Q: The target is a DUF6950 domain-containing protein from Alphaproteobacteria.

Target sequence: MAGLLIEPIPVERTLSATLQRWAGEPFRLRHANCAFSVLDYVEAVGGCRAEPDPRAQFNPAAVVRAKGTLEAACRDVMRGLAWSIVDDEARGDVGLVELPDGLTACICVASQVGDSLPTWVARAPRGFVQHPAKAALAWRSPCRRH

Starting binder: MEEYKFPDEKELRELLKVEAEDAIEQGLSDEDIKAVLLMVARIANQMELMNLSEEDKKVVEKAMVKAVDEVLEEVKEENQ

Here is the predicted structure of the unmutated complex.
């Protein structure tokens, strides 16, 4: 591996490592849920931590009662990490996708090509789920803006 | 569908137990603990729920509620 000391890890390596961890490590609502598992990936790609750390104030009762606040929280975190909102979802992008339990944080694993829907993965207790969809909102790493 | 069998029922119940114990330690109300466990069950069965009619989803939801109630009762008895 050649690069700068703080070089962002290539998206492909980070995504591969992320999917391996999701397949092998236990899901936990407090710290290894769908949203925080995606945040782990985001922080790894960018090489920096979210500030303030949304994990520090996690309350599972509030998550259940106030599902409508996930988008606002994600917008704040991704703005702080300088990820750009995109409309042409590509592999490695992060998005909010409607799944049966509501808006869910996901990682794009197959790009939108022509009229094809992008393919998203979300962490689940039995590894991860894969779903083709147009995201309600999507972001791209600043490390890929060229 | 009159009865629903979870594909990974043992694993589901073990997860619900761990999450229930964590929620109890955090001091959540009984109402909030049950809501959290139902959310976890729905996430665990998300792909199955996607492929079901609304009628069959209700049968699965009832099974999830029953499993959540049973696990929560077991955890509370163990903590007495």
């Amino acid at each position: 591996m050649a690069g700068l000391l703080i070089e962002p890890i290539p998206v492909e390596r980070t995504l591969s490592a992320t999917l391996q961890r999701w397949a092998g490590e236990p899901f936990r609502l407090r710290h290894a849920n769908c949203a925080f598992s995606v945040l782990d990936y985001v922080e790894a790609v960018g090489g920096c931590r979210a500030e303030p750390d949304p994990r520090a104030q996690f309350n599972p009762a509030a998550v259940v009662r106030a599902k409508g606040t996930l988008e606002a929280a994600c917008r704040d975190v991704m703005r702080g990490l300088a990820w750009s909102i995109v409309d042409d979802e590509a592999r490695g992008d992060v998005g909010l996708v409607e799944l049966p339990d509501g808006l869910t944080a996901c990682i794009c694993v197959a790009s939108q090509v022509g009229d094809s829907l992008p393919t998203w993965v979300a962490r689940a207790p039995r590894g991860f789920v894969q779903h083709p969809a147009k995201a309600a909102l999507a972001w791209r790493s600043p490390c890929r803006r060229h | 569908m009159e009865e629903y069998k979870f594909p990974d029922e043992k694993e589901l119940r073990e997860l619900l137990k761990v999450e229930a114990e964590d929620a109890i330690e955090q001091g959540l109300s009984d109402e909030d603990i049950k809501a959290v466990l139902l959310m976890v069950a729905r996430i665990a069965n998300q792909m199955e729920l996607m492929n079901l009619s609304e009628e069959d989803k209700k049968v699965v939801e009832k099974a999830m509620v029953k499993a959540v109630d049973e696990v929560l009762e077991e955890v509370k008895e163990e903590n007495q």

A: All structures and binding outcomes here are computed predictions, not measurements.

Q: The first step puts isoleucine in place of the binder's Val36, which rests against the target's Pro60 and Val64 from helix 2. What is the predicted consequence for binding?

A: Negligible. Isoleucine keeps Pro60 and trades Val64 for the target's Leu29 and Ala61, apparently an even exchange. The starting design remains the current lead.

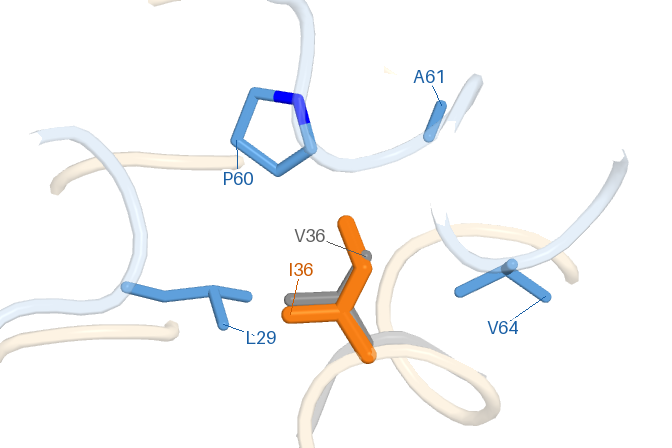
Isoleucine (orange) in place of Val36 (gray), with target residues Leu29, Pro60, Ala61 and Val64 in blue. The close-ups each come from a single predicted structure, whose polar contacts are dashed; a bond that most other predictions lack is treated as absent in the text.

Q: The binder's Ala44 touches the target's Pro125 and hydrogen-bonds through its backbone to Arg126. Does valine in place of Ala44 damage the interface?

A: Yes, binding likely suffers. No reliable bound arrangement emerges. A branched side chain may crowd this close approach, and valine suits helices less well than alanine.

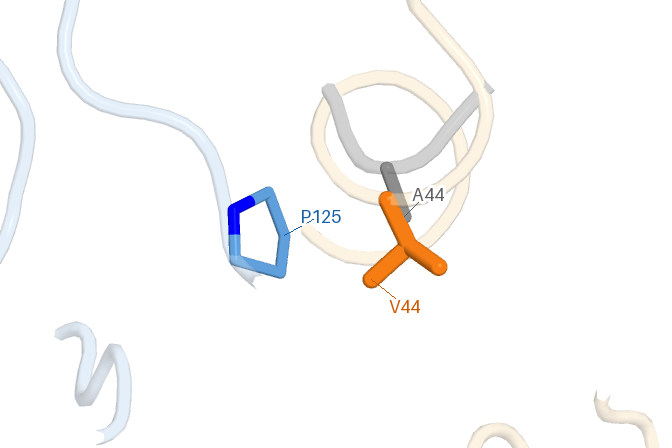
Valine in place of Ala44, beside target Pro125.

Q: Next come tyrosine in place of Leu15 and Asp22, valine in place of Ala35, and aspartate in place of Glu48. On the target, Leu15 touches Pro125, Ala35 grazes Val64, and Asp22 and Glu48 form salt bridges with Arg30 and Arg126, respectively. Does this favour or disfavour binding?

A: It strongly disfavours predicted binding, and the binder's placement becomes uncertain. Removing one acid and shortening another could disrupt the salt bridges, but no single substitution can be blamed.

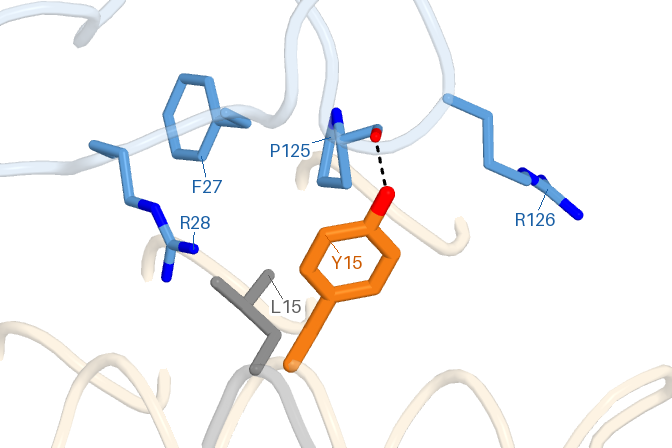
Tyrosine in place of Leu15, near target Phe27, Arg28, Pro125 and Arg126.

Q: Take phenylalanine in place of Pro7, serine in place of Ala35, tyrosine in place of Arg42 and leucine in place of Glu48. Pro7 and Glu48 engage the target's Arg126, while Ala35 and Arg42 brush its Val64 and Asp101. Is binding better?

A: No, it is predicted to be far worse, with no dependable docking. Leucine cannot form a salt bridge, which may contribute.

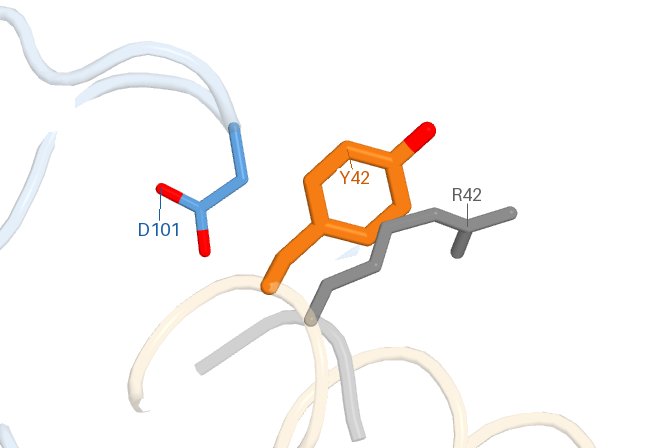
Tyrosine in place of Arg42, beside target Asp101.

Q: In helix 2, Met47 touches the target's Val129, and Met50 its Leu99, Pro100 and His131. Does binding survive alanine in place of Met47 and leucine in place of Met50?

A: Yes, and it is predicted to improve, making this the current lead. Both positions keep their partners. The binder's Arg42 and Leu49 now pack against the target's Asp101 and Pro100, though its Asp8 loses a salt bridge to target Arg126. Smaller, less flexible side chains may seat the helix better, but their contributions cannot be separated.

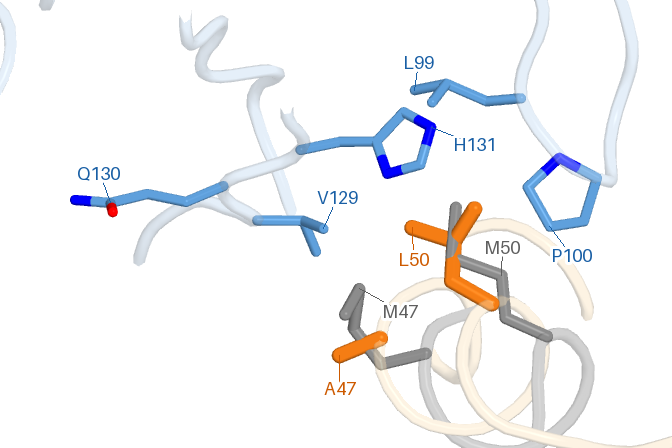
Alanine in place of Met47 and leucine in place of Met50, near target Leu99, Pro100, Val129 and His131.

Q: What, is the predicted effect of phenylalanine in place of Leu49, which lies against the target's Pro100?

A: Decline. The ring still meets Pro100, but the binder's Leu50 loses the target's Leu99. The added bulk may shift its neighbour without finding a new partner.

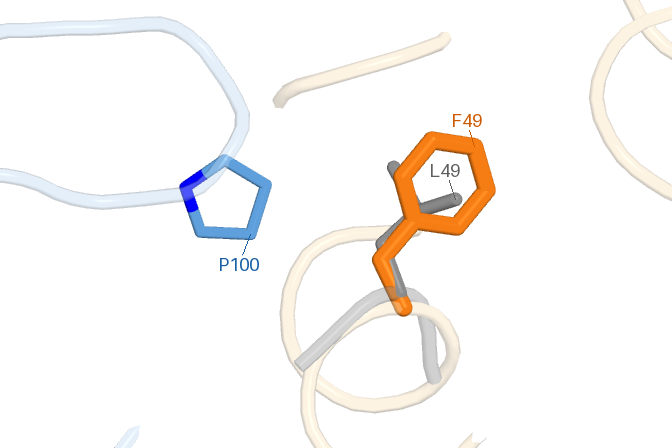
Phenylalanine in place of Leu49, beside target Pro100.

Q: In the current lead's helix 1, Glu19 pairs with the target's Arg28 and both touches Leu29 and hydrogen-bonds to its backbone. Does methionine in place of Glu19 harm the interface?

A: Yes, binding likely weakens. Methionine lies against the target's Phe27, Arg28 and Leu29, but those polar bonds vanish, as does the salt bridge from binder Asp22 to target Arg30. Nonpolar contact seems a poor replacement for the carboxylate.

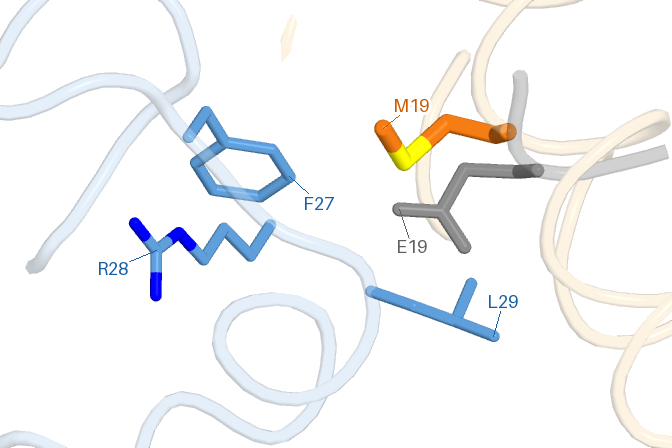
Methionine in place of Glu19, near target Phe27, Arg28 and Leu29.

Q: Consider methionine in place of Glu11, with lysine in place of Asp32, Ala35 and Ile43. On the target, Glu11 grazes Arg126, Asp32 touches Ala61 and pairs with Arg65, Ala35 grazes Val64, and Ile43 contacts Phe27, Cys34 and Asp101. Is this favourable?

A: It is predicted to be highly unfavourable, and no trustworthy complex results. Lysine at 32 could repel Arg65, while lysine at 43 brings charge into a largely nonpolar site.

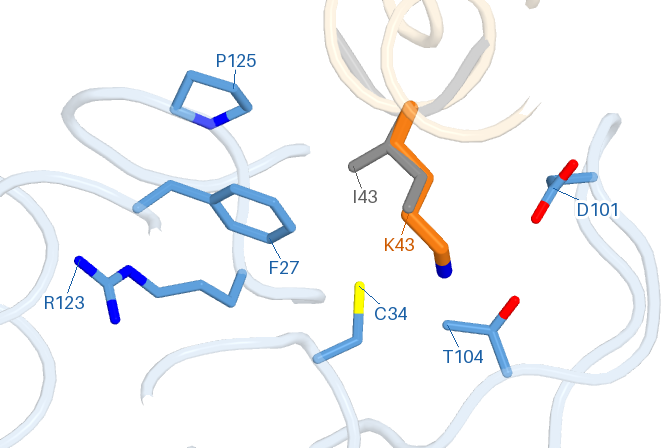
Lysine in place of Ile43, laid onto the earlier design's pose, near target Phe27, Cys34, Asp101 and Pro125.

Q: Arg42 now packs against the target's Asp101 and forms a salt bridge with it. Is binding better with just tyrosine in place of Arg42?

A: No, it is predicted to be worse. Tyrosine still touches Asp101 but cannot complement its charge. New contacts from the binder's Met1 and Tyr4 apparently fail to compensate.

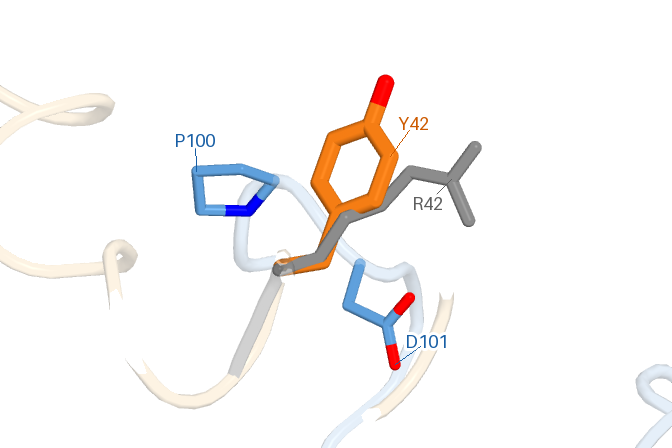
Tyrosine in place of Arg42, near target Pro100 and Asp101.

Q: Now take glycine in place of Glu11 and Ala35, methionine in place of Leu15, and leucine in place of Gln46. On the target, Glu11 and Ala35 skim Arg126 and Val64, Leu15 meets Pro125, and Gln46 meets Leu99 and Pro100. Does binding survive intact?

A: No, it weakens in the prediction. Met15 keeps Pro125 and Leu46 adds the target's Val129, while the binder's Leu50 loses Leu99. Glycines may loosen both helices, though the contacts do not settle the cause.

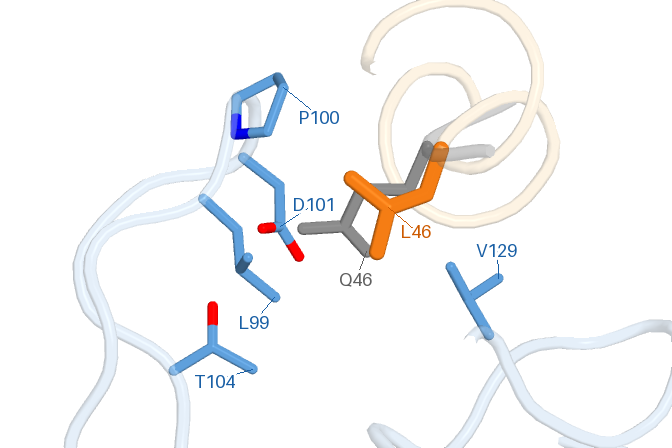
Leucine in place of Gln46, near target Leu99, Pro100 and Val129.

Q: Glu19 holds the target's Arg28 and Leu29, and Leu50 its Leu99, Pro100 and His131. Briefly, what is predicted for glutamine in place of Glu19 with tryptophan in place of Leu50?

A: A steep decline, with the binding position unresolved. Glutamine lacks the charge to pair with Arg28, and tryptophan may be too large for its site.

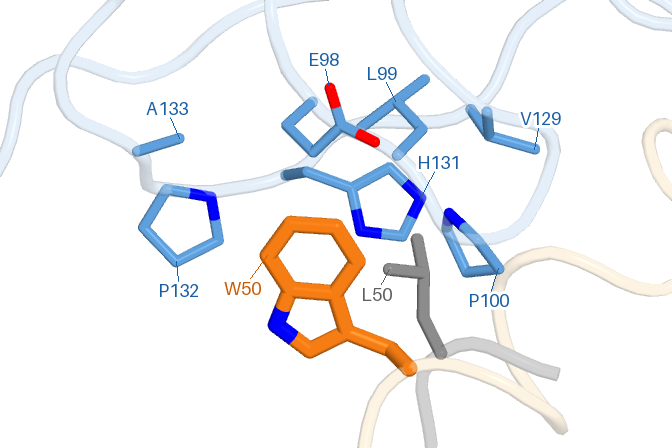
Tryptophan in place of Leu50, near target Leu99, Pro100, Val129 and His131.

Q: Do lysine in place of Arg42, the partner of target Asp101, and valine in place of Leu50, at that same Leu99 patch, damage the interface?

A: Yes, binding likely suffers. Lysine touches Asp101 without a salt bridge, and valine retains only the target's Pro100. Both may lack reach, although binder Asp8 regains its salt bridge to target Arg126.

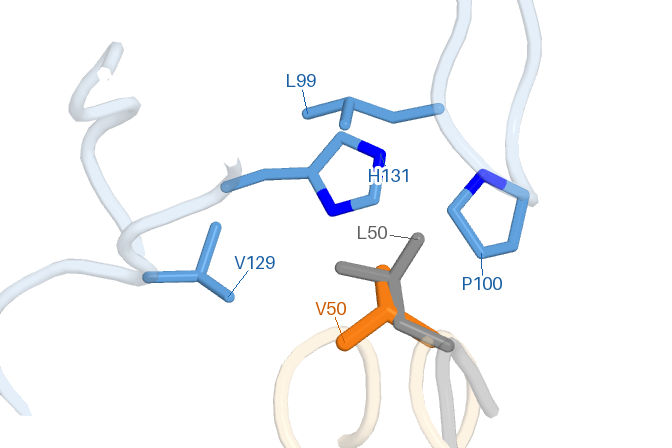
Valine in place of Leu50, near target Leu99, Pro100 and His131.

Q: Gln26 lies against the target's Arg30, and Ala47 against its Val129. Do tyrosine in place of Gln26 and proline in place of Ala47 favour binding?

A: They strongly disfavour it in the model. Tyrosine moves to the target's Asn59 and Pro60. Proline keeps Val129 but may distort helix 2, where Val36, Ile43 and Leu49 all lose contacts.

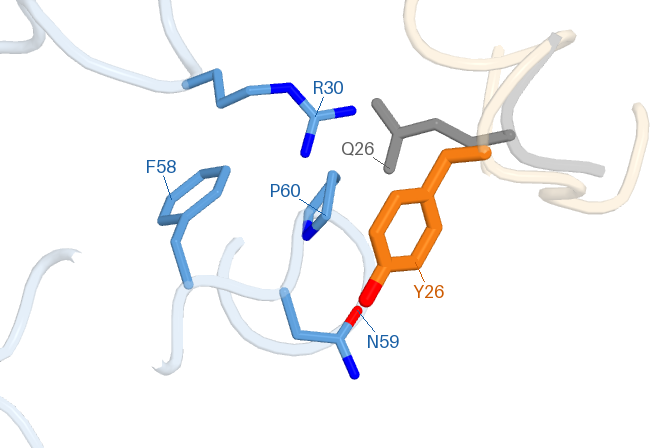
Tyrosine in place of Gln26, near target Arg30, Asn59 and Pro60.

Q: Met39 touches the target's Leu29 and Val64, and Arg42 pairs with its Asp101. Is binding better with phenylalanine in place of Met39 and glutamine in place of Arg42?

A: No, the prediction is worse. Phenylalanine adds the target's Val63 and Lys67, but glutamine scarcely reaches Asp101. Losing that salt bridge is a plausible cause, even though binder Gln46 now hydrogen-bonds to Asp101.

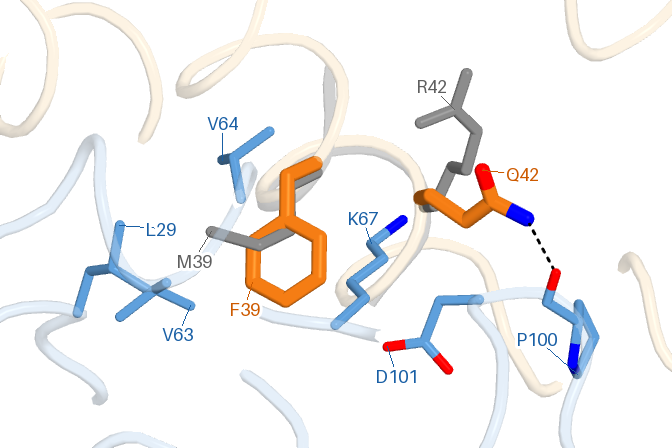
Phenylalanine in place of Met39 and glutamine in place of Arg42, near target Leu29, Val63, Val64, Lys67 and Asp101.

Q: Ile43 sits against the target's Phe27, Cys34 and Asp101. Does binding hold up with leucine in place of Ile43?

A: Yes, and predicted binding improves, so this becomes the current lead. Leucine keeps Cys34 and Asp101 and exchanges Phe27 for the target's Pro125, while binder Gln46 reaches target Val129. Branching farther from the backbone probably suits both the site and the helix.

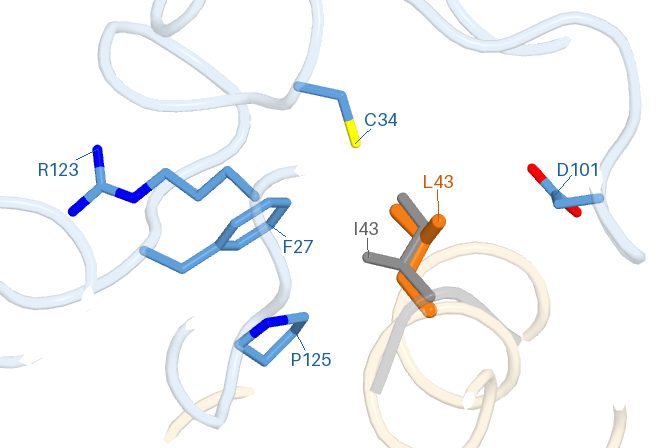
Leucine in place of Ile43, near target Phe27, Cys34, Asp101 and Pro125.

Q: Next are glutamine in place of Glu19, tyrosine in place of Gln26 and Ala47, and methionine in place of Gln46. On the target, Glu19 holds Arg28 and Leu29, Gln26 touches Pro60, Gln46 meets Leu99, Pro100 and Val129, and Ala47 brushes Val129. What is the predicted consequence, briefly?

A: A large decline, without a credible bound structure. Losing the charge at 19 and crowding position 47 are both possible causes.

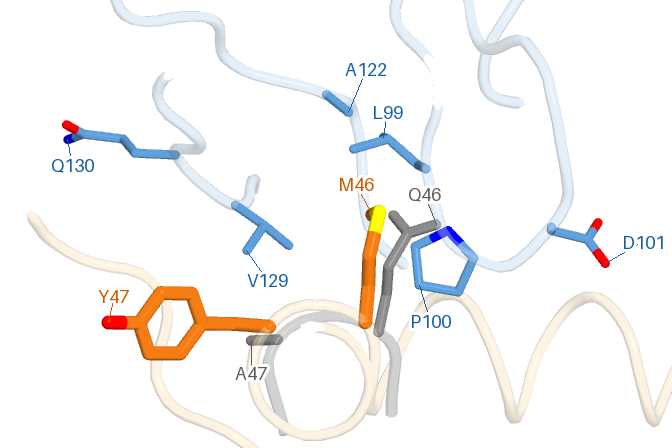
Methionine in place of Gln46 and tyrosine in place of Ala47, near target Leu99, Pro100 and Val129.

Q: Met39 now contacts the target's Leu29, Val63 and Lys67, and Leu50 its Pro100 and His131. Do alanine in place of Met39 and arginine in place of Leu50 hurt the interface?

A: Yes, binding likely suffers badly, and the model cannot place the binder reliably. Alanine may leave a gap, while arginine adds charge to a mostly nonpolar patch.

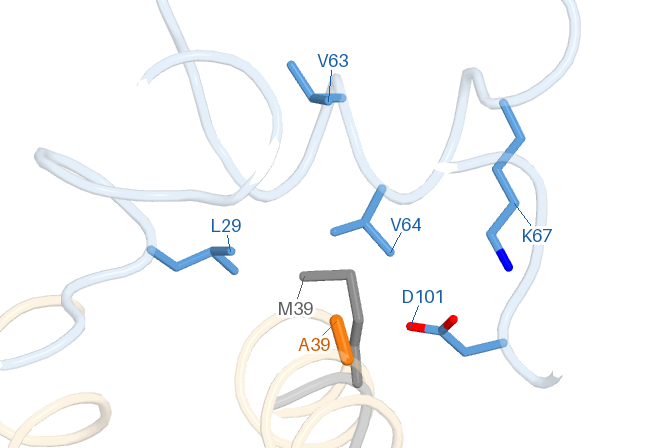
Alanine in place of Met39, near target Leu29, Val63 and Lys67.

Q: Consider alanine in place of Glu11, methionine in place of Gln26, glutamate in place of Leu28 and leucine in place of Val36. Glu11 has no steady partner. The others touch the target's Pro60, with Leu28, in the binder's loop, also on Ala61 and Val36 on Val64. Does this favour binding?

A: It favours predicted binding and becomes the current lead. On the target, Glu28 keeps Ala61, hydrogen-bonds to Asn59 and forms a salt bridge with Arg65. Leu36 adds Ala61, Met26 meets Arg30, and Ala11 has no lasting contact. Charge pairing and fuller packing may both help, but neither is isolated.

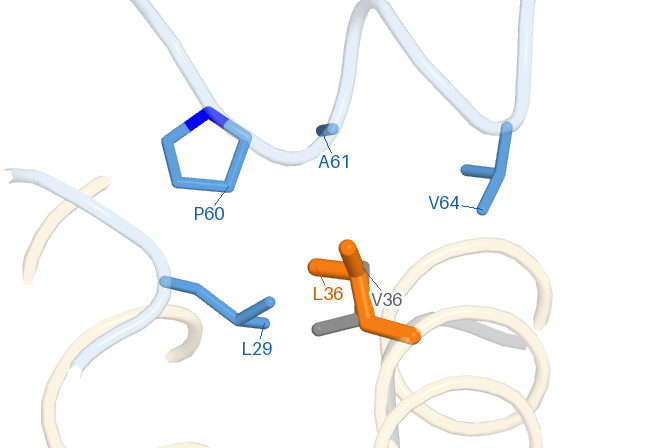
Leucine in place of Val36, near target Leu29, Pro60, Ala61 and Val64.

Q: Which design is best overall?

A: That one, with far better predicted binding than the start and a confidently modelled interface. It carries Ala11, Met26, Glu28, Leu36, Leu43, Ala47 and Leu50.

Final binder: MEEYKFPDEKALRELLKVEAEDAIEMGESDEDIKALLLMVARLANQAELLNLSEEDKKVVEKAMVKAVDEVLEEVKEENQ

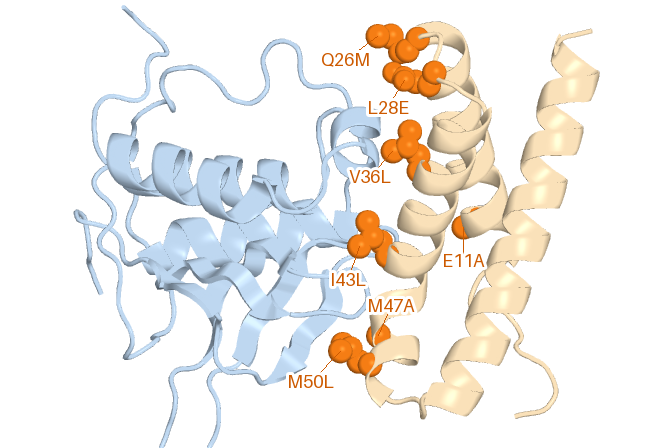
The final complex, with the target pale blue, the binder pale orange and side chains that differ from the start as orange spheres.

Q: What does this target want from a binder?

A: The predictions favour a mostly nonpolar face on helix 2: Leu36 against the target's Pro60 and Val64, Met39 against its Leu29 and Val63, Leu43 against its Cys34 and Pro125, and Leu49 and Leu50 around its Pro100. Binder positions 44 and 47 do best with small alanines.

They also favour complementary charges. The binder's Glu19 pairs with target Arg28, Asp22 with Arg30, Glu28 and Asp32 with Arg65, Glu48 with Arg126, and Arg42 with Asp101. Single substitutions support Glu19, Arg42, Leu43, Ala44 and Leu49 most directly; evidence elsewhere is less direct.

The predictions argue against removing those charges, adding bulk at 44 or 49 and, more tentatively, putting positive charge on the nonpolar face or glycine and proline in the helices.